Mutational refinement of an antibody Fv against Spt4

The target was transcription elongation factor Spt4 from Schizosaccharomyces pombe.

Target sequence: MDKLNRTRSRACLICGIVLPHSVFANKGCPNDGVDDVETFTSPVFEGIMAMMSPTESWVARWQRIDTFTPGIYATRVQGVLNEDVVESLRRRGINYRPRNGTSWD

Starting Fv, numbered sequentially along each chain: VH: EVQLVESGAEVKKPGSSVKVSCKASGDIFGIGRLSWVRQAPGQGLEWMGGIYPIIDKTNYAQKFQGRVTITADESTSTAYMELSSLRSEDTAVYYCARDAFKSPLLRNSEENEGVWGQGTTVTVSS VL: QSALTQPASVSGSLGQSVTISCTGSSSYIGEDNYVSWYQQHPGKAPNLMIYDNDRQSGVSNRFSGSKSGNTASLTISGLQAEDEADYYCSSRNEDKIRVFGGGTKLTVL

Predicted complex (target, then binder):
């Protein structure tokens, strides 16, 4: 991995927050704590929006992110965690919903 | 109460291997990283490596690369550390410890706390 | 030697405050790194006291952590006899390699 990859933005597959690679690698996701970049984040995302006051935003309440850290979020993130990982996260209190737009029904 | 319980003390000869187990009580195994840290008599703490059980991914300190193997069994909430080619300077207390992490979305705060096992004394002597 | 540097010892009188420093490269102590502090009494396993600036459950508010530049600090106010112990800082780099400082022996006078 080179320095250019460390500065590129990625989106968390779990919560959709968009942050630099280095933040994910060093600190992990500020919402869910996962810190393995290749497993839990994607470099392919779209539909970014700013969430400045998540607890008071009707959009945040609709998307169940009103406890999330303020920041930049993607509405669509390419990638899905496999079933076994999803179940392990659910048992540990992390609610995973795919953000790739293929399971909206 | 969340606890990490390690296997009992071991006395080993040089050149052999030791395998220490670490069983988690409660629901603290699988989200974060479980690490192995050793402490030789009168010395400081030395990180050896760790495992992320839900993705079965390991990290090893370069000093131990090739001699240490860390595994986990999610179904029994037990991690294992095996150190091979033992030498007298491997005499130490071996701790398993859960790395702390931050997760506002994690409802069970016990998953955010770093907790340590009681330690396993491994003595390597001829 | 350790990638994190701590003083070998510090001392303070009952009721006073002490600060233990931990200095490392930007790979281990920078804006994006979390620094942990552990307390270890003789014969016992280490106990996590501070993760980043967060005290762990059951830890007295006399313990606080801070970070500025490439230095993290643990401050213990209102020193008590039971605070006499070894203290270690720890952090990790982007490759998830964790290191500990060499440890600081705190003596309460």
């Amino acid at each position: 991995m080179d320095k250019l990859n460390r500065t590129r933005s990625r989106a968390c597959l779990i919560c959709g927050i968009v942050l630099p690679h280095s933040v994910f690698a060093n600190k992990g996701c500020p919402n869910d704590g996962v810190d393995d970049v290749e497993t839990f984040t994607s470099p392919v995302f779209e539909g970014i929006m700013a969430m400045m006051s998540p607890t008071e935003s009707w959009v945040a309440r609709w998307q169940r992110i009103d406890t999330f850290t303020p920041g930049i979020y993607a509405t669509r993130v390419q990638g899905v965690l496999n079933e076994d990982v999803v179940e392990s996260l659910r048992r540990r209190g992390i609610n995973y919903r795919p953000r790739n737009g293929t399971s909206w029904d | 109460e969340v606890q990490l319980v390690e296997s009992g003390a071991e006395v080993k000869k040089p050149g052999s291997s030791v395998k220490v187990s670490c069983k988690a009580s409660g629901d603290i195994f699988g989200i974060g990283r479980l690490s192995w840290v050793r402490q030789a008599p009168g010395q400081g703490l030395e990180w050896m490596g760790g495992i992320y059980p839900i993705i079965d991914k390991t990290n090893y300190a370069q000093k131990f690369q090739g001699r240490v193997t860390i595994t986990a069994d999610e179904s029994t909430s037990t991690a294992y550390m095996e150190l091979s080619s033992l030498r007298s300077e491997d005499t130490a207390v071996y701790y398993c410890a859960r790395d702390a992490f931050k997760s506002p979305l994690l409802r069970n705060s016990e998953e955010n706390e770093g907790v340590w096992g009681q330690g396993t004394t491994v003595t390597v002597s001829s | 030697q350790s990638a994190l540097t701590q003083p070998a010892s510090v001392s303070g009188s009952l009721g006073q405050s002490v600060t233990i420093s931990c200095t490392g490269s930007s790979s281990y102590i920078g804006e994006d790194n979390y620094v942990s502090w552990y307390q270890q009494h003789p014969g016992k396993a280490p106990n996590l006291m501070i993760y980043d600036n967060d005290r762990q459950s059951g830890v007295s508010n006399r313990f606080s952590g801070s970070k500025s530049g490439n230095t993290a600090s643990l401050t213990i106010s209102g020193l008590q006899a039971e605070d006499e112990a070894d203290y270690y800082c720890s952090s990790r780099n982007e490759d998830k390699i964790r290191v500990f400082g060499g440890g600081t022996k705190l003596t309460v006078l």

All structures were modelled, and every statement about binding is a prediction drawn from them, not a measurement.

The first round changed heavy-chain proline 104, which rested against target Asn31, to threonine. Affinity was expected to stay about the same, so the starting design remained the running best. Threonine, whose backbone amide and hydroxyl can both donate hydrogen bonds, bonded to target Pro30, Asn31 and Thr67. Losses elsewhere, including the bond from heavy-chain Ser103 to target Asp32, may have offset these gains.

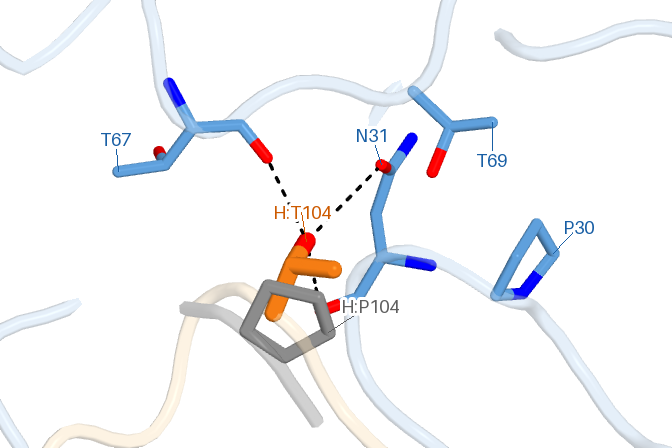
Heavy-chain proline 104 (gray) to threonine (orange), with target Pro30, Asn31, Thr67 and Thr69 (blue). Each close-up shows one of several predicted models, with close polar atoms joined by dashes; the text counts only contacts that most of the models share.

Next, light-chain tyrosine 34, lying against target Lys27, became tryptophan. Predicted binding was essentially unchanged. The indole kept the contact and hydrogen-bonded to that lysine's backbone, but light-chain Glu94 lost a backbone bond to target Asn26, suggesting an even exchange.

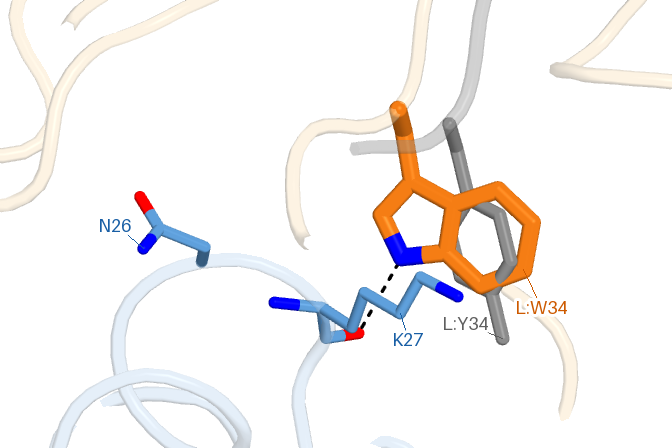
Light-chain tyrosine 34 to tryptophan, with target Asn26 and Lys27.

In the third round, heavy-chain leucine 106, a CDR-H3 residue touching target Arg92, was mutated to tyrosine. This was predicted to destabilize the complex. Tyrosine still met the arginine, but neighbouring heavy-chain Leu105 lost its packing and backbone hydrogen bond with target Asn31. The larger ring may have displaced the loop.

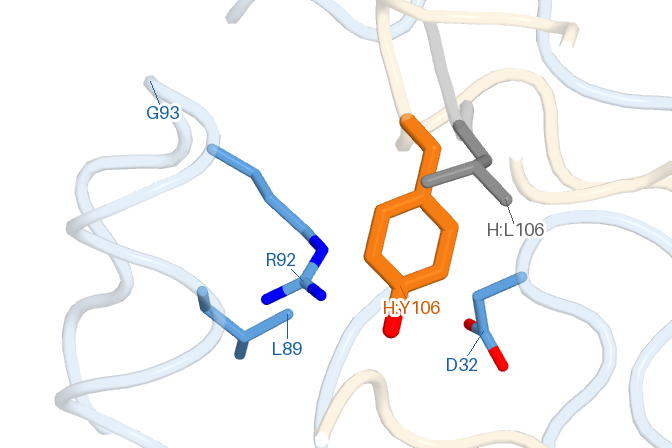
Heavy-chain leucine 106 to tyrosine, with target Asp32, Leu89, Arg92 and Gly93.

Heavy-chain phenylalanine 29, which only grazed target Arg92 from CDR-H1, was then changed to leucine. The mutation was expected to leave affinity much as it was. Leucine stayed equally peripheral, while heavy-chain Asp27 traded its salt bridge with target Arg92 for a backbone hydrogen bond to target Arg91. The ring had apparently contributed little.

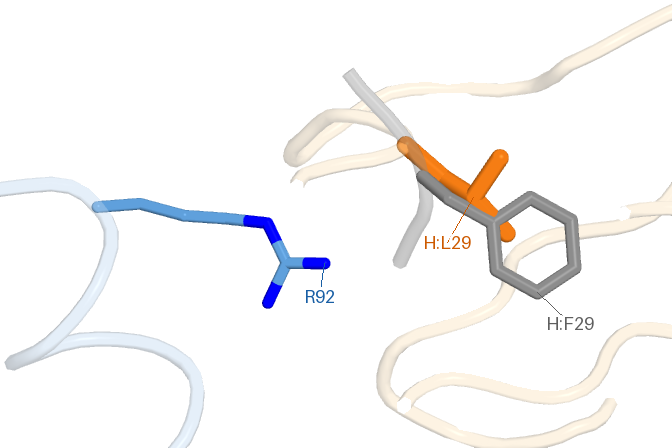
Heavy-chain phenylalanine 29 to leucine, with target Arg92.

The fifth round converted light-chain lysine 96 to valine. The lysine had hydrogen-bonded to the backbones of target Ala25 and Asp35 and lain against the latter. The complex was predicted to remain about as stable. Valine scarcely reached either residue, but light-chain Arg92 took over the bond to target Ala25, perhaps compensating.

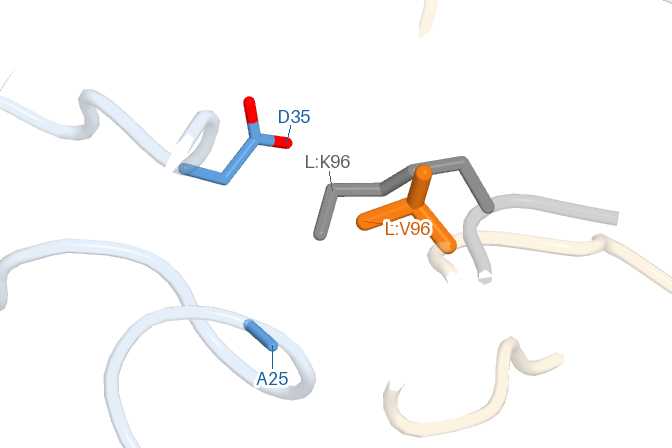
Light-chain lysine 96 to valine, with target Ala25 and Asp35.

Also in CDR-L3, light-chain arginine 92, which formed a close salt bridge with target Asp35, was mutated to tyrosine. The change was expected to reduce affinity. Tyrosine hydrogen-bonded to the aspartate and leaned on target Asn26, but a neutral hydroxyl was probably a poor substitute for a positive charge beside this carboxylate.

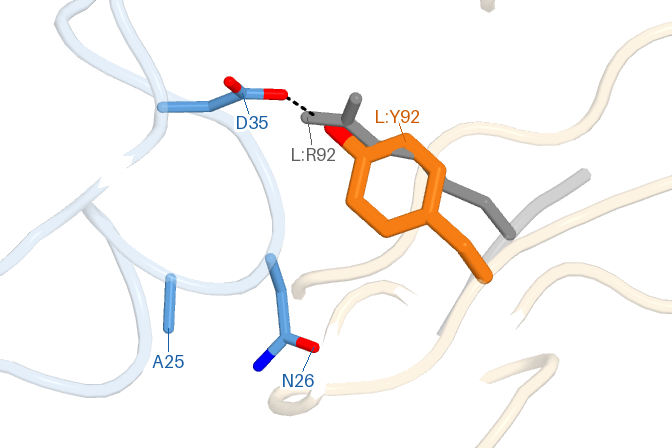
Light-chain arginine 92 to tyrosine, with target Ala25, Asn26 and Asp35.

Round seven returned to heavy-chain phenylalanine 29, at the fringe of target Arg92, and changed it to aspartate. No appreciable shift in binding was predicted. Aspartate made salt bridges with target Arg91 and Arg92 and a backbone hydrogen bond to target Ser88. The cost of stripping water from these charges may have cancelled their attraction.

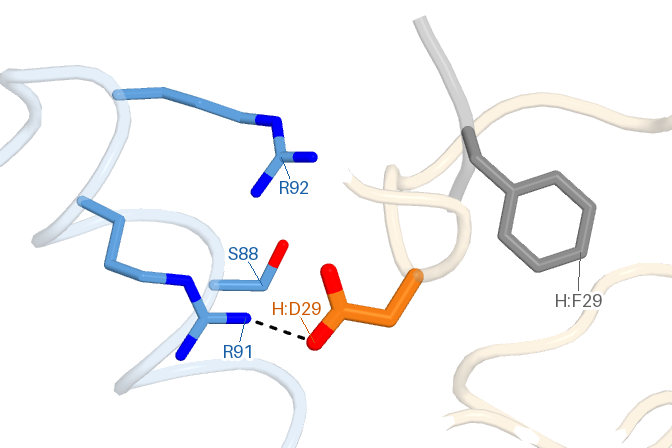
Heavy-chain phenylalanine 29 to aspartate, with the old binder laid onto the new pose beside target Ser88, Arg91 and Arg92.

In CDR-H2, heavy-chain isoleucine 54, which contacted target Ser88, became leucine. Expected affinity held roughly steady. Leucine touched target Val85 as well as Ser88, and its similar size and hydrophobicity probably let it fill the same role.

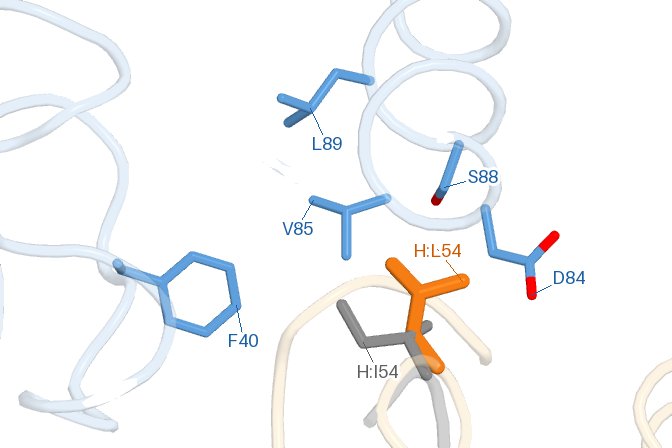
Heavy-chain isoleucine 54 to leucine, with target Phe40, Val85 and Ser88 among the residues drawn.

The ninth round changed light-chain aspartate 32, in only faint contact with target Ser22, Val23, Asn26 and Lys27, to tryptophan. This was predicted to diminish binding. The indole spread across target Arg6, Ser22, Val23 and Asn26 and hydrogen-bonded to the serine, while light-chain Glu94 lost its backbone bond to target Asn26. A bulky ring may have been ill suited to this largely polar patch.

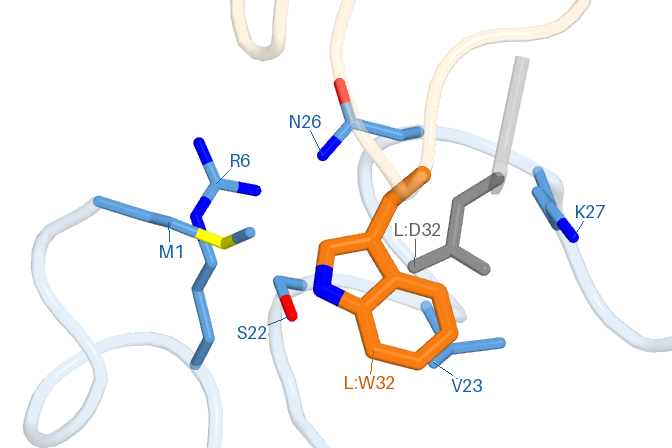
Light-chain aspartate 32 to tryptophan, with target Met1, Arg6, Ser22, Val23, Asn26 and Lys27.

Heavy-chain glutamate 113, which had no persistent contact with the target, was next mutated to threonine. The predicted stability of the complex hardly moved. Threonine likewise found no steady partner, probably explaining the indifference, although hydrogen bonds appeared elsewhere.

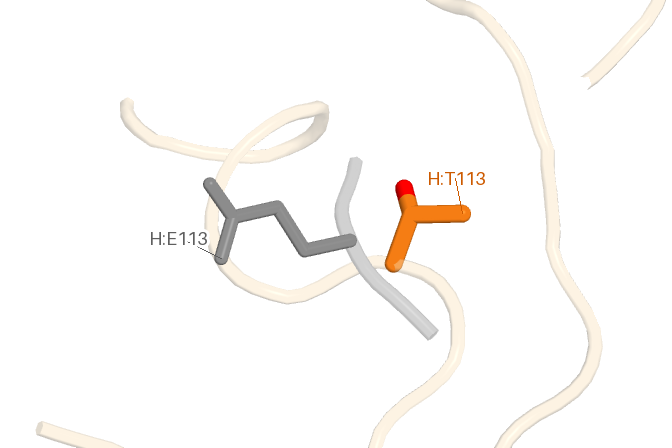
Heavy-chain glutamate 113 to threonine, with no target residue close enough to draw.

Round eleven revisited heavy-chain isoleucine 54, set against target Ser88, changing it to valine. The model predicted that this would destabilize the complex. Valine touched target Val85 and Ser88 as leucine had, but adjacent heavy-chain Ile55 lost contact with target Phe40. That loss had also occurred in neutral rounds, so poorer filling by the shorter side chain is only a tentative explanation.

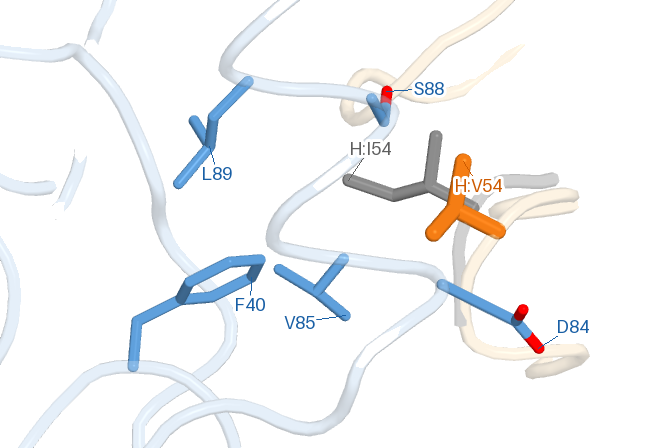
Heavy-chain isoleucine 54 to valine, with target Phe40, Val85 and Ser88 among the residues drawn.

Light-chain tyrosine 34, the CDR-L1 residue resting on target Lys27, was then changed to isoleucine. The mutation was expected to enhance affinity slightly, and this design became the running best. Isoleucine preserved the contact, light-chain Asn33 gained a hydrogen bond to target Asn26, and heavy-chain Asp27 lost its salt bridge. Both changes had also accompanied tryptophan, so they did not explain the gain. A compact aliphatic group may simply have fitted the lysine's hydrocarbon stem better than either ring.

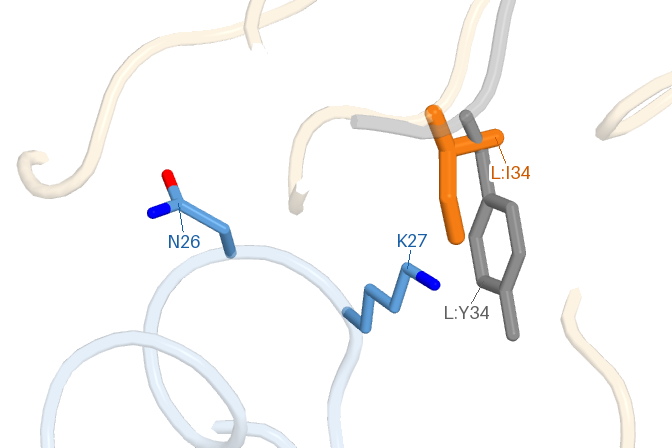
Light-chain tyrosine 34 to isoleucine, with target Asn26 and Lys27.

On that background, round thirteen mutated heavy-chain tyrosine 52, which abutted and hydrogen-bonded to target Asp35, to leucine. This was predicted to boost binding and was carried forward. Leucine only skimmed target Asp35, Asp36 and Phe40, but heavy-chain Arg33 now formed a salt bridge with target Asp35. Removing the ring probably gave a charged partner access to the carboxylate.

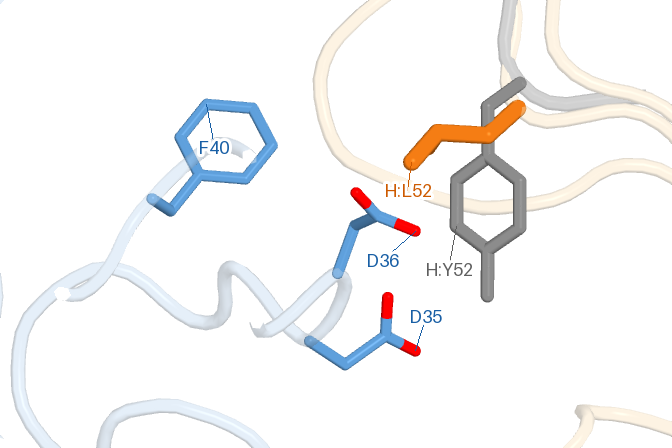
Heavy-chain tyrosine 52 to leucine, with target Asp35, Asp36 and Phe40.

Heavy-chain lysine 57, salt-bridged to target Asp36, next became histidine. Affinity was expected to roughly match that of the running best, and lysine was retained. Histidine hydrogen-bonded to the aspartate, while heavy-chain Arg33 formed a salt bridge with it, plausibly replacing the lost charge.

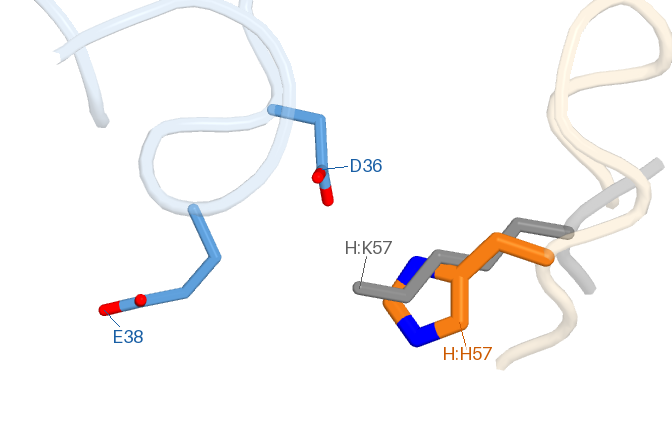
Heavy-chain lysine 57 to histidine, with target Asp36 and Glu38.

In round fifteen, heavy-chain glycine 30, which just brushed target Arg92, was changed to tryptophan. Predicted binding stayed level, and the mutation was not kept. The indole covered target Leu89, Arg92 and Ile94, but heavy-chain Ser103 and Leu105 lost their hydrogen bonds to target Asn31. New packing in one loop seemed to come at the expense of another.

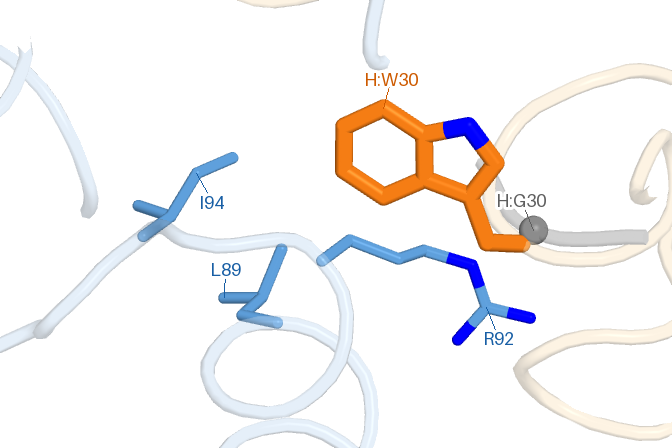
Heavy-chain glycine 30 to tryptophan, with target Leu89, Arg92 and Ile94.

Round sixteen changed heavy-chain phenylalanine 101, marginally in touch with target Gly33, to valine. It was predicted to stabilize the complex slightly and joined the running best. Valine settled against that glycine, and heavy-chain Gly30 gained a backbone hydrogen bond to target Arg92. The smaller side chain may have allowed a closer approach to the target loop.

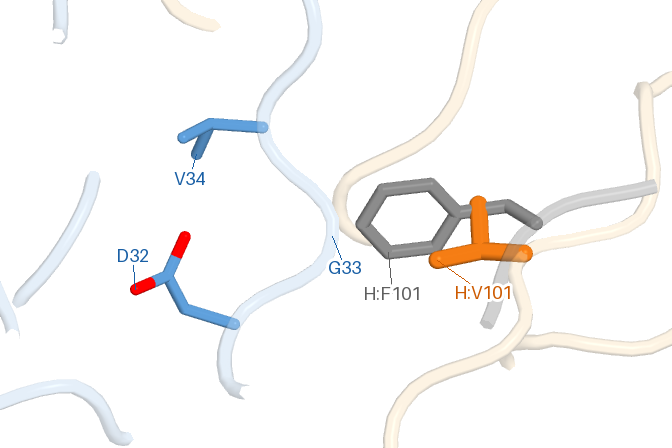
Heavy-chain phenylalanine 101 to valine, with target Asp32, Gly33 and Val34.

The best design overall combined light-chain tyrosine 34 to isoleucine, heavy-chain tyrosine 52 to leucine and heavy-chain phenylalanine 101 to valine. Together these were expected to enhance affinity greatly over the starting design, and the interface was modelled with confidence.

Final Fv: VH: EVQLVESGAEVKKPGSSVKVSCKASGDIFGIGRLSWVRQAPGQGLEWMGGILPIIDKTNYAQKFQGRVTITADESTSTAYMELSSLRSEDTAVYYCARDAVKSPLLRNSEENEGVWGQGTTVTVSS VL: QSALTQPASVSGSLGQSVTISCTGSSSYIGEDNIVSWYQQHPGKAPNLMIYDNDRQSGVSNRFSGSKSGNTASLTISGLQAEDEADYYCSSRNEDKIRVFGGGTKLTVL

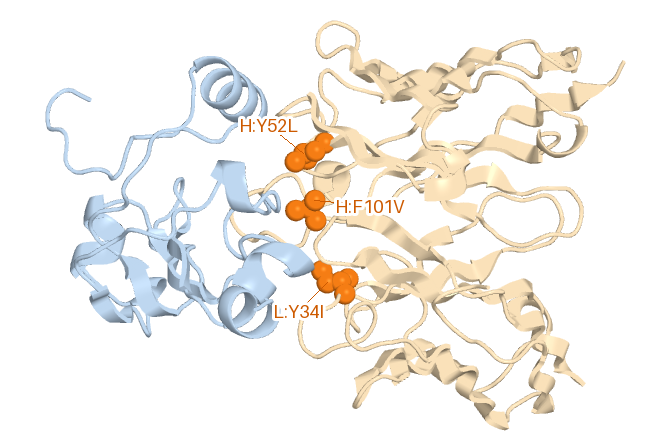
The final complex, with the target pale blue, the binder pale orange and the mutated side chains as orange spheres.

Against this target, the predictions favored positive charge around target Asp35 and Asp36, supplied by heavy-chain Arg33 and Lys57 and light-chain Arg92 and Lys96. Either lysine could be replaced, apparently because an arginine stepped in, and leucine was preferred to tyrosine at nearby heavy-chain position 52. Aliphatic side chains carried much of the packing: heavy-chain Ile54 and Ile55 around target Phe40, heavy-chain Val101 on target Gly33, heavy-chain Leu106 on target Ile94, and light-chain Ile34 on target Lys27. Heavy-chain residues 103 to 105 held target Asn31 and Asp32, while polar light-chain Asp32, Asn33 and Glu94 hydrogen-bonded to the helix bearing target Ser22 and Asn26. The predictions disfavored tyrosine at light-chain 92 or heavy-chain 106, tryptophan at light-chain 32, and shortening heavy-chain 54 to valine. Overall, they favored paired charges at the acidic loop and well-fitted aliphatic side chains over added aromatic bulk.